Annotated walk-through: a minibinder against a DUF1569 domain-containing protein

The target is a DUF1569 domain-containing protein from Acidobacteriota bacterium; the sequence used here may be one domain of it.

Target sequence: MKSLFDKSSRESLIQRMQKLDAQTPPKWGKFNSGQMLAHLSDSLRMAQGKLSVAPRISPLRIWPINSLIIYWMPFPKGAPTAPELISRPAGSIDQERTDLAGLIDEFSTRSSQTDWPEHPAFGRLNAQDWSVLAYKHIDHHLTQFGV

Starting binder, 94 residues: SEARKQGLRDIIDVFIEFALGTIDEVIDLRDGELRRAKEGWIKDAKAYQAGAKTPELDQRDIDFLILVFEKKRDKTDNPKLKRVLEELIRELKQ

In silico complex, binder last:
């Protein structure tokens, strides 16, 4: 299973990030590449508890439906993004790439953590759930940019 | 019951929104009967989601979803996903 706790998975994501430049266009949606990297960084800050997103009440918040999505189903293209995760302007592509790589590395040190924040869409998640979801989210957006 | 009907609607809504393409992962669509069953299920599920009162998901539609979940349960190596799919299959079968 690919996850942010898996070293091979992280190395793959970082190599794919190196293929982006400021002019790489998305295959769908309205992000540019810097905005996309900033969004991913903010999602990892949310996983640290350093950024709050308003909870969404839906059946996605409870087992088994949340795990069905996390462990199997792809995210739909063009799914709406929470406004809290798109509110800051992006820096340079080099800075955003460096920042995201650092956040991925920091995430990888937390495999024994038990006090994870509640996910606004998917509810209570353990470390493994967060790590698989975070990989899936980063993979989704890199795919959005053809990398 | 109304609670069971709501649980089925939640599963259908999630499956339509997130996973229609994943049916192709586990069902061989070169089989014309399975392809037509998928097409019929999608039509009925979307009518149900849109609130159409006449067409309801019947047992054949539920059986197709069970088949999709059973195929994925048997294919996956992930024990967590196996448990999730077993619970969903149980709920769909009552």
């Amino acid at each position: 299973m690919k996850s942010l706790f898996d070293k091979s998975s992280r190395e793959s994501l970082i190599q794919r990030m190196q293929k982006l430049d400021a002019q790489t266009p998305p295959k769908w949606g309205k992000f540019n590449s810097g905005q996309m990297l900033a969004h991913l960084s903010d999602s990892l800050r949310m996983a640290q508890g350093k950024l709050s997103v308003a909870p969404r009440i839906s059946p996605l918040r409870i087992w088994p439906i949340n795990s069905l999505i996390i462990y199997w189903m792809p995210f739909p293209k063009g799914a709406p993004t929470a406004p809290e995760l798109i509110s800051r302007p992006a820096g340079s592509i080099d800075q955003e790439r460096t920042d995201l790589a650092g956040l991925i590395d920091e995430f990888s040190t937390r495999s024994s953590q038990t006090d994870w924040p509640e996910h606004p869409a998917f509810g209570r998640l353990n470390a493994q759930d967060w790590s698989v979801l975070a990989y899936k989210h980063i993979d989704h957006h890199l795919t959005q940019f053809g990398v | 019951s109304e609670a069971r009907k709501q649980g089925l609607r939640d599963i259908i809504d999630v499956f339509i929104e997130f996973a229609l393409g994943t049916i192709d992962e586990v069902i061989d669509l070169r089989d014309g009967e399975l392809r037509r069953a998928k097409e019929g299920w999608i039509k009925d599920a979307k009518a149900y989601q849109a609130g159409a009162k006449t067409p309801e998901l019947d047992q054949r539609d539920i059986d197709f979803l069970i088949l999709v979940f059973e195929k994925k349960r048997d294919k996956t190596d992930n024990p967590k996903l196996k448990r999730v799919l077993e619970e969903l299959i149980r709920e769909l079968k009552q």

Every structure and every outcome below is computed; nobody has measured binding for any of these designs, so each effect is a prediction.

The first candidate carries the mutation p.Gly7Arg. Gly7 sits in the binder's first helix and has no steady contact with the target. For the binder in complex with the target, p.Gly7Arg is predicted to be an affinity-enhancing change, clear but not dramatic. It is carried forward, so the working design now has Arg7. The new side chain is long and positively charged, yet it makes no steady target contact either, so the interface does not explain the gain. One possibility is an indirect effect: glycine is flexible and tends to loosen a helix, and arginine does so less.

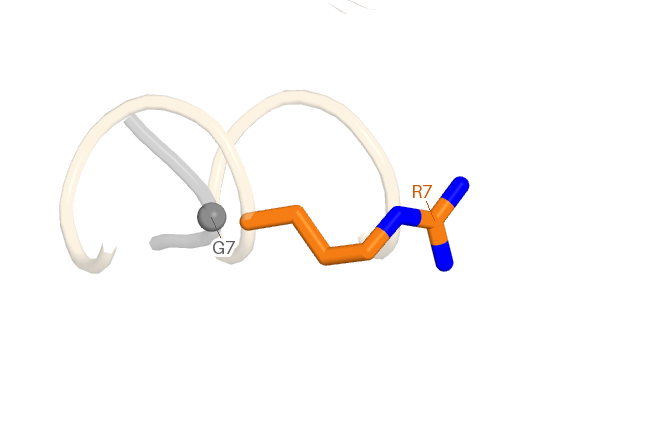
Close-up of p.Gly7Arg, with the old side chain in gray and the new one in orange; no target residue (these would be blue) is close enough to be drawn. Only one of the repeated predictions is pictured each time, with dashes for its possible hydrogen bonds; some don't hold up in repeat predictions, and the text doesn't count them.

The next candidate adds p.Glu17Met to the working design. Glu17 is also in helix 1, at the margin of the interface, where it makes only slight contact with the target's Pro76. The binder with p.Glu17Met is predicted to perform about as well as the working design, and the mutation is not kept. Met17 has the same marginal contact with Pro76. Swapping a negative charge for a nonpolar chain probably matters little where the target is hardly in reach.

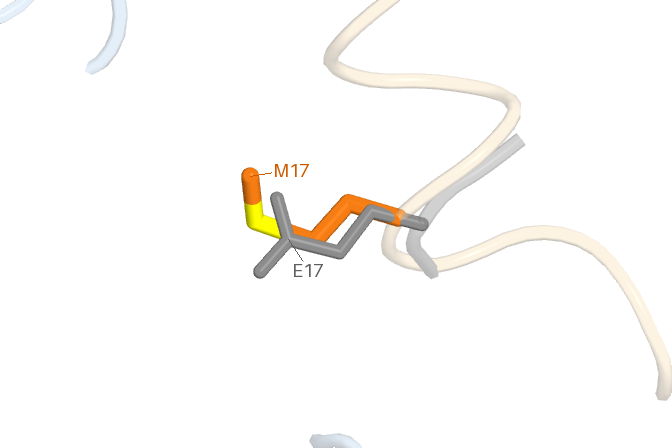
Close-up of p.Glu17Met; no target residue is close enough to be drawn.

The third candidate tests p.Phe15Asp. Phe15, on helix 1, rests its aromatic ring against the target's Met73, one nonpolar side chain on another. Following p.Phe15Asp, the target is predicted to be bound far worse than by the working design, so Phe15 stays. The model no longer places the binder reliably, which means there are no new contacts to read. The likely reason is that aspartate, small and negatively charged, cannot replace a large nonpolar ring beside methionine.

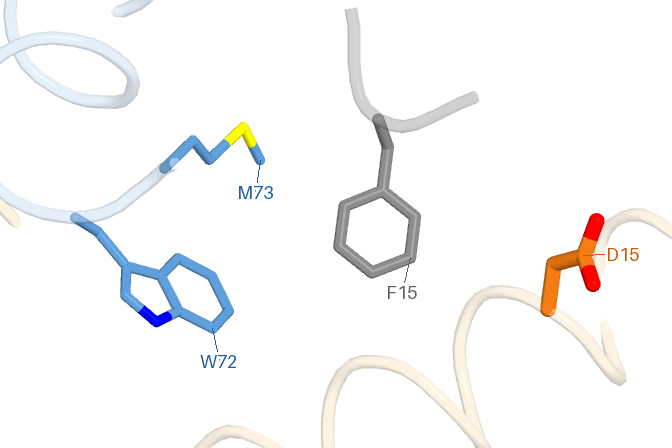
Close-up of p.Phe15Asp, the variant laid onto the earlier design's pose, with target residues Trp72 and Met73.

One turn further along helix 1 is Phe18, and this candidate carries p.Phe18Tyr. Phe18 lies among several nonpolar target residues: Leu60, Ile69, Met73 and Pro76. For the binder in complex with the target, p.Phe18Tyr is predicted to be a roughly affinity-neutral change, and the working design keeps its phenylalanine. Tyr18 touches the same four target residues. Tyrosine is essentially phenylalanine with a hydroxyl added, so the ring that fills this space is probably preserved.

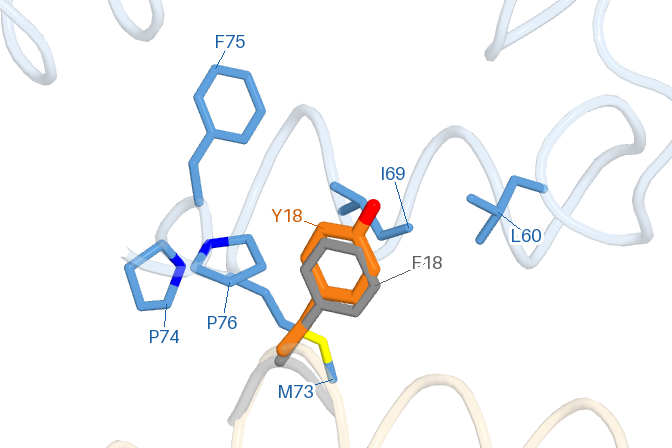
Close-up of p.Phe18Tyr, with target residues Leu60, Ile69, Met73, Pro74, Phe75 and Pro76.

The mutation p.Asn78Asp falls in the loop before the binder's helix 4. Asn78 lies against the target's Met1. The binder with p.Asn78Asp is predicted to be about level with the working design, and it is set aside. Asp78 keeps the contact with Met1. The two side chains are almost the same size, so the added negative charge appears to bring neither a clear benefit nor a clear cost here.

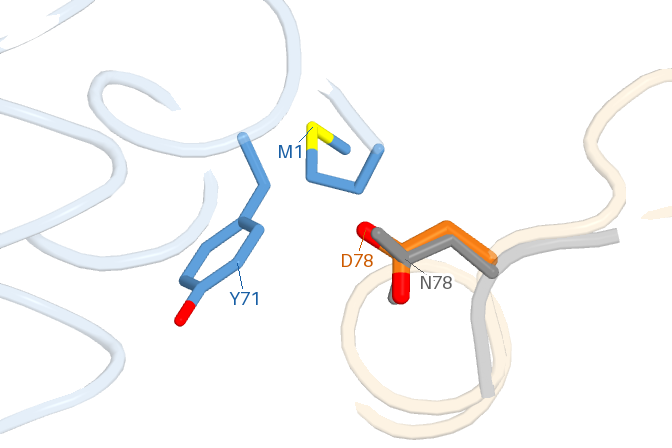
Close-up of p.Asn78Asp, with target residues Met1 and Tyr71.

The next candidate has p.Gly32Glu, in helix 2. Like Gly7, Gly32 has no steady contact with the target. Following p.Gly32Glu, the target is predicted to be bound about as well as by the working design, so the glycine remains. Glu32 makes no steady target contact, which fits the lack of effect. It is a useful comparison with p.Gly7Arg: replacing a helical glycine away from the target is not a dependable route to improvement.

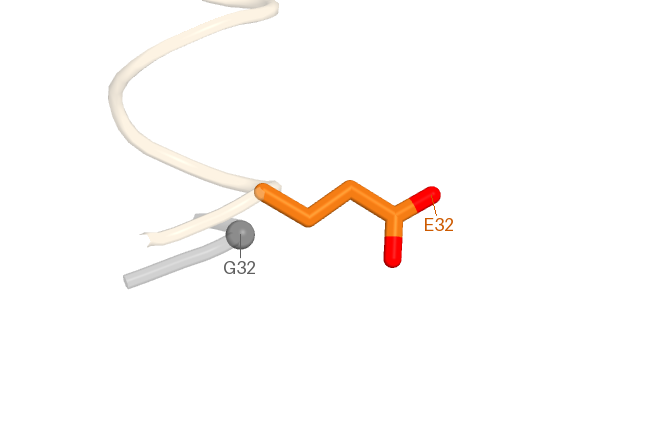
Close-up of p.Gly32Glu; no target residue is close enough to be drawn.

Helix 4 comes next, with p.Leu81Tyr. Leu81 nestles against two aromatic residues of the target, Tyr71 and Trp72. For the binder in complex with the target, p.Leu81Tyr is predicted to be a strongly affinity-reducing change, and Leu81 is retained. No trustworthy pose remains from which to read contacts. Tyrosine is bulkier than leucine and carries a polar hydroxyl, so it probably does not fit the space that leucine fills. An aromatic neighbor on the target does not automatically call for an aromatic residue on the binder.

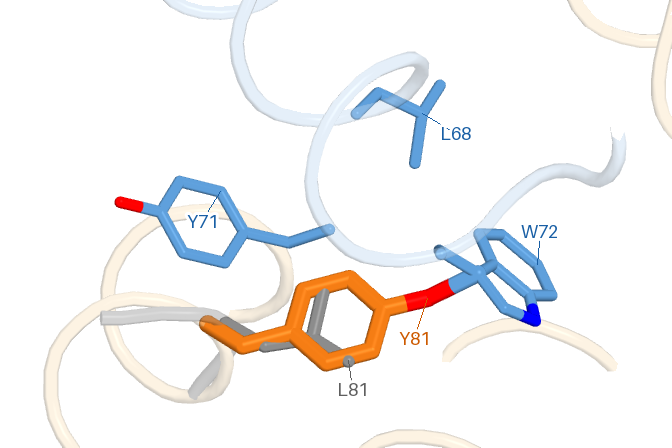
Close-up of p.Leu81Tyr, with target residues Leu68, Tyr71 and Trp72.

The following candidate returns to helix 1 with p.Phe15His. The phenylalanine here, as before, sits on the target's Met73. The binder with p.Phe15His is predicted to fall far short of the working design, and the mutation is dropped. Once again the model yields no dependable placement. Histidine is aromatic but smaller and more polar than phenylalanine. Together with the aspartate variant, this suggests that the position needs nonpolar bulk, and that a ring alone is not enough.

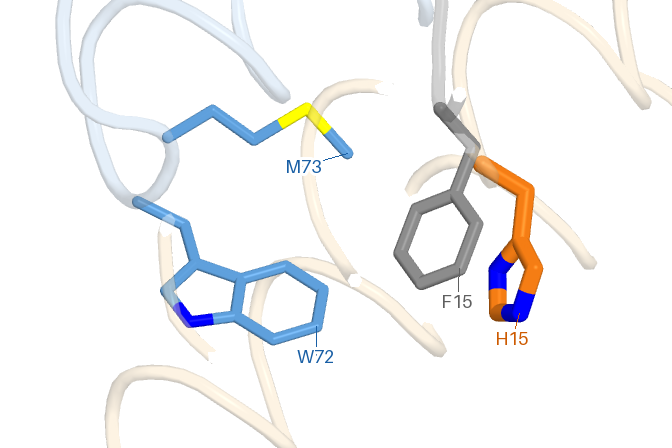
Close-up of p.Phe15His, the variant laid onto the earlier design's pose, with target residues Trp72 and Met73.

Position 18 is mutated again, this time as p.Phe18Glu. The original ring covers the target's Leu60, Ile69, Met73 and Pro76. Following p.Phe18Glu, the target is predicted to be bound far worse than by the working design, which keeps Phe18. The pose is too uncertain to assign contacts. A plausible cause is that a negatively charged side chain is placed among nonpolar target residues that offer it no compensating partner.

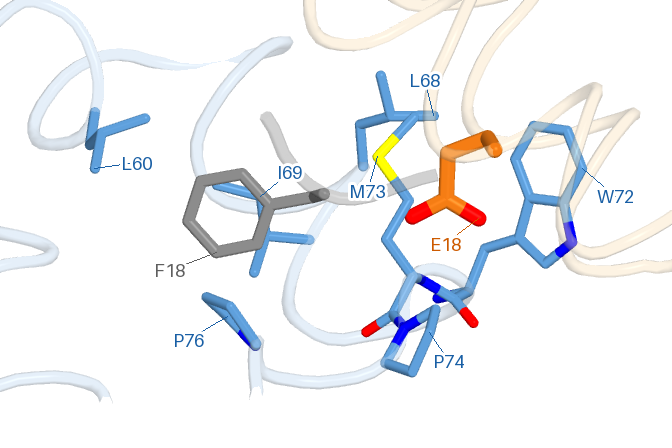
Close-up of p.Phe18Glu, the variant laid onto the earlier design's pose, with target residues Leu60, Leu68, Ile69, Trp72, Met73, Pro74 and Pro76.

In helix 3, the next candidate carries p.Val68Ala. Val68 has only a glancing contact with the target's Trp72. For the binder in complex with the target, p.Val68Ala is predicted to be a strongly affinity-enhancing change. It is carried forward, and the working design now has both Arg7 and Ala68. Ala68 itself touches Trp72 no more than valine did. The differences are elsewhere: the binder's Val26, in the loop after helix 1, now rests on the target's Trp72, Met73 and Pro74, while the binder's Glu25 loses a hydrogen bond to Trp72. Perhaps the smaller alanine lets the loop settle closer, but the contacts alone do not prove that.

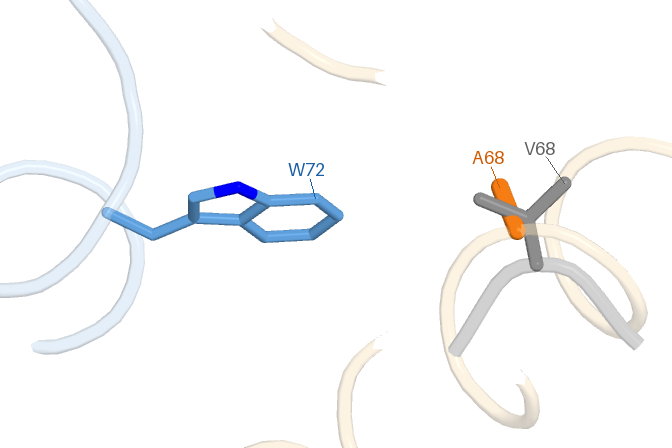
Close-up of p.Val68Ala, with target residue Trp72.

On this updated working design, the next candidate tests p.Val84Thr in helix 4. Val84 packs against the target's Trp63, Pro64, Ser67 and Leu68. The binder with p.Val84Thr is predicted to come out about even with the working design, and valine stays. Thr84 keeps Pro64, Ser67 and Leu68 and makes a hydrogen bond to Trp63, while the binder's Phe18 loses its contact with the target's Phe75. Threonine is close to valine in size but more polar, so the hydrogen bond may roughly offset the nonpolar contact given up.

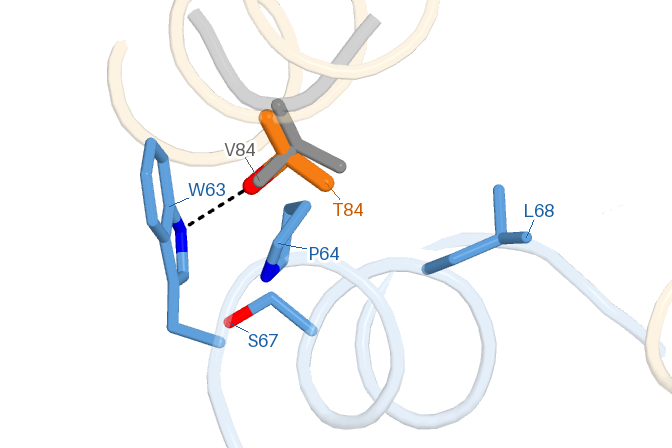
Close-up of p.Val84Thr, with target residues Trp63, Pro64, Ser67 and Leu68.

The mutation p.Phe18Met goes back to helix 1. In the current working design, Phe18 touches the target's Leu60, Ile69, Met73, Phe75 and Pro76. Following p.Phe18Met, the target is predicted to be bound far worse than by the working design, and the phenylalanine stays. Met18 still reaches Ile69, Met73, Phe75 and Pro76 but loses Leu60, and the binder's Phe69 loses the target's Leu68. Methionine is nonpolar, so polarity is not the problem; its slim, flexible chain probably fills the space less well than a ring.

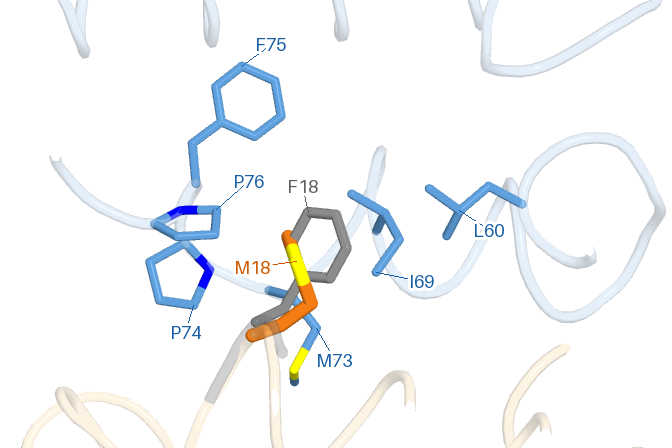
Close-up of p.Phe18Met, with target residues Leu60, Ile69, Met73, Pro74, Phe75 and Pro76.

Near the end of the binder, in helix 4, comes p.Leu88Arg. Leu88 covers the target's Pro64 and Leu68. For the binder in complex with the target, p.Leu88Arg is predicted to be a strongly affinity-reducing change, so Leu88 is kept. The model offers no firm pose for this variant. The long, positively charged arginine is likely a poor match for a proline and a leucine, neither of which can balance its charge.

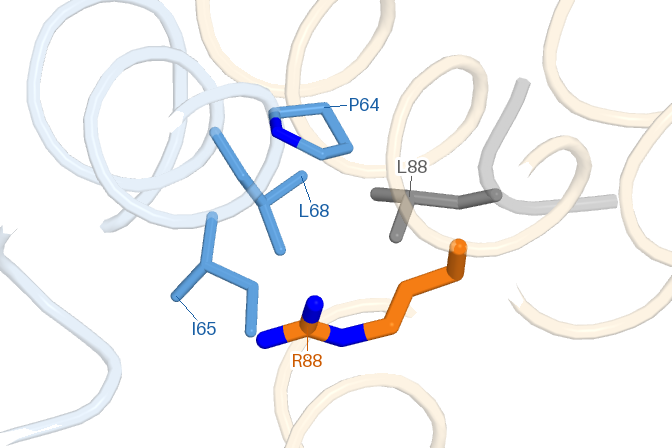
Close-up of p.Leu88Arg, the variant laid onto the earlier design's pose, with target residues Pro64, Ile65 and Leu68.

Another candidate at position 18 carries p.Phe18Leu, replacing the ring that touches the target's Leu60, Ile69, Met73, Phe75 and Pro76. The binder with p.Phe18Leu is predicted to underperform the working design by a wide margin, and it is not adopted. Leu18 keeps Ile69, Met73 and Pro76 but loses Leu60 and Phe75. Nearby, the binder's Val14 loses the target's Ile69, and its Phe69 loses Leu68. Leucine is nonpolar but smaller than phenylalanine, which probably leaves the space underfilled.

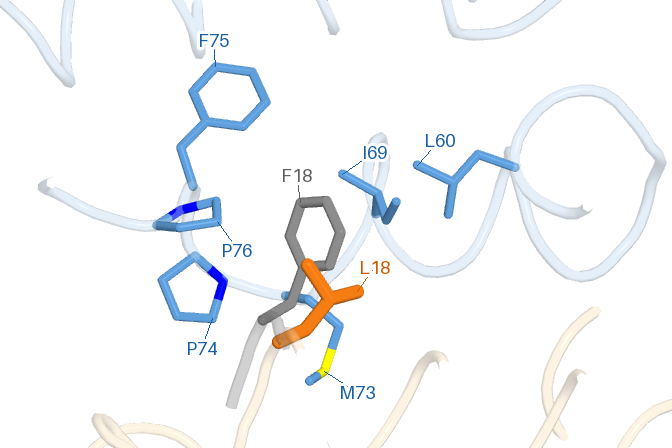
Close-up of p.Phe18Leu, with target residues Leu60, Ile69, Met73, Pro74, Phe75 and Pro76.

The candidate with p.Val26Asn changes the loop residue whose contacts appeared alongside Ala68. Val26 lies against the target's Trp72, Met73 and Pro74. Following p.Val26Asn, the target is predicted to be bound far worse than by the working design, and Val26 remains. Asn26 holds on to Trp72 and Pro74 but loses Met73. Asparagine is polar, which likely suits this nonpolar patch less well than valine.

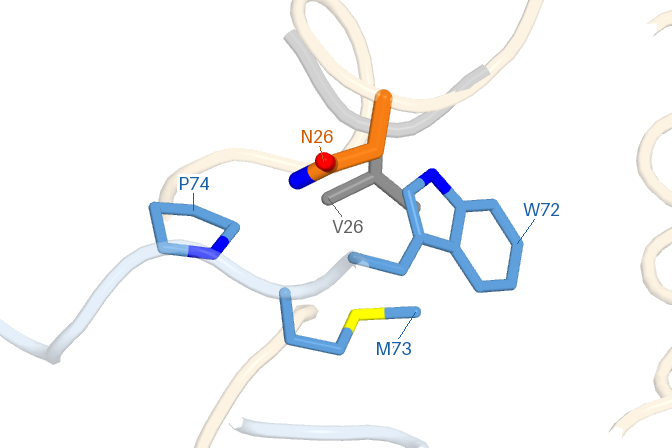
Close-up of p.Val26Asn, with target residues Trp72, Met73 and Pro74.

The best design overall is therefore the starting binder with p.Gly7Arg and p.Val68Ala, and it is predicted to bind far better than the start.

Final binder sequence: SEARKQRLRDIIDVFIEFALGTIDEVIDLRDGELRRAKEGWIKDAKAYQAGAKTPELDQRDIDFLILAFEKKRDKTDNPKLKRVLEELIRELKQ

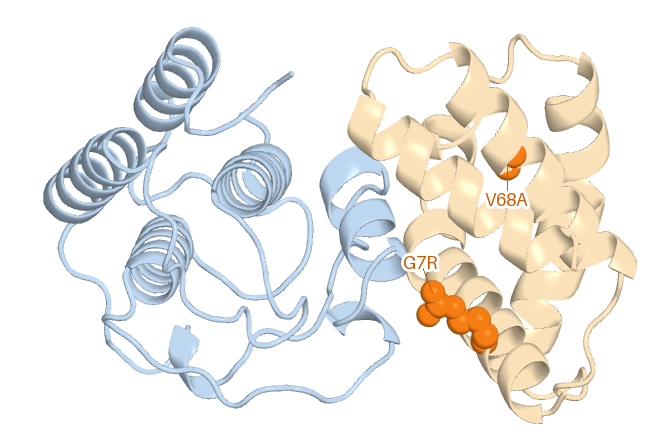
The whole final complex, with the target in pale blue, the binder in pale orange, and the side chains that differ from the start as orange spheres.

What does this target want from a binder? Its contact surface is largely nonpolar, and the predictions favor nonpolar side chains of the right shape against it. Position 18 appears to need a large aromatic ring: phenylalanine and tyrosine are predicted to be about equal, while methionine, leucine and glutamate are far worse. Position 15 favors phenylalanine over aspartate or histidine. Leucine is the better choice at 81 than tyrosine, and at 88 than arginine. In the loop, valine at 26 is favored over asparagine. Position 84 is more tolerant, accepting valine or threonine. The binder's Lys80 also forms a salt bridge with the target's Asp129, a sensible contact to preserve, although no mutation tests it.

The predictions advise against putting charge or extra polarity into the nonpolar contacts at 15, 18, 26 and 88, and against assuming that a larger side chain fits better, as position 81 shows. Both favorable mutations, at 7 and 68, lie at positions with little or no target contact of their own, so residues beside the interface deserve testing too, even when the reason for a gain remains uncertain.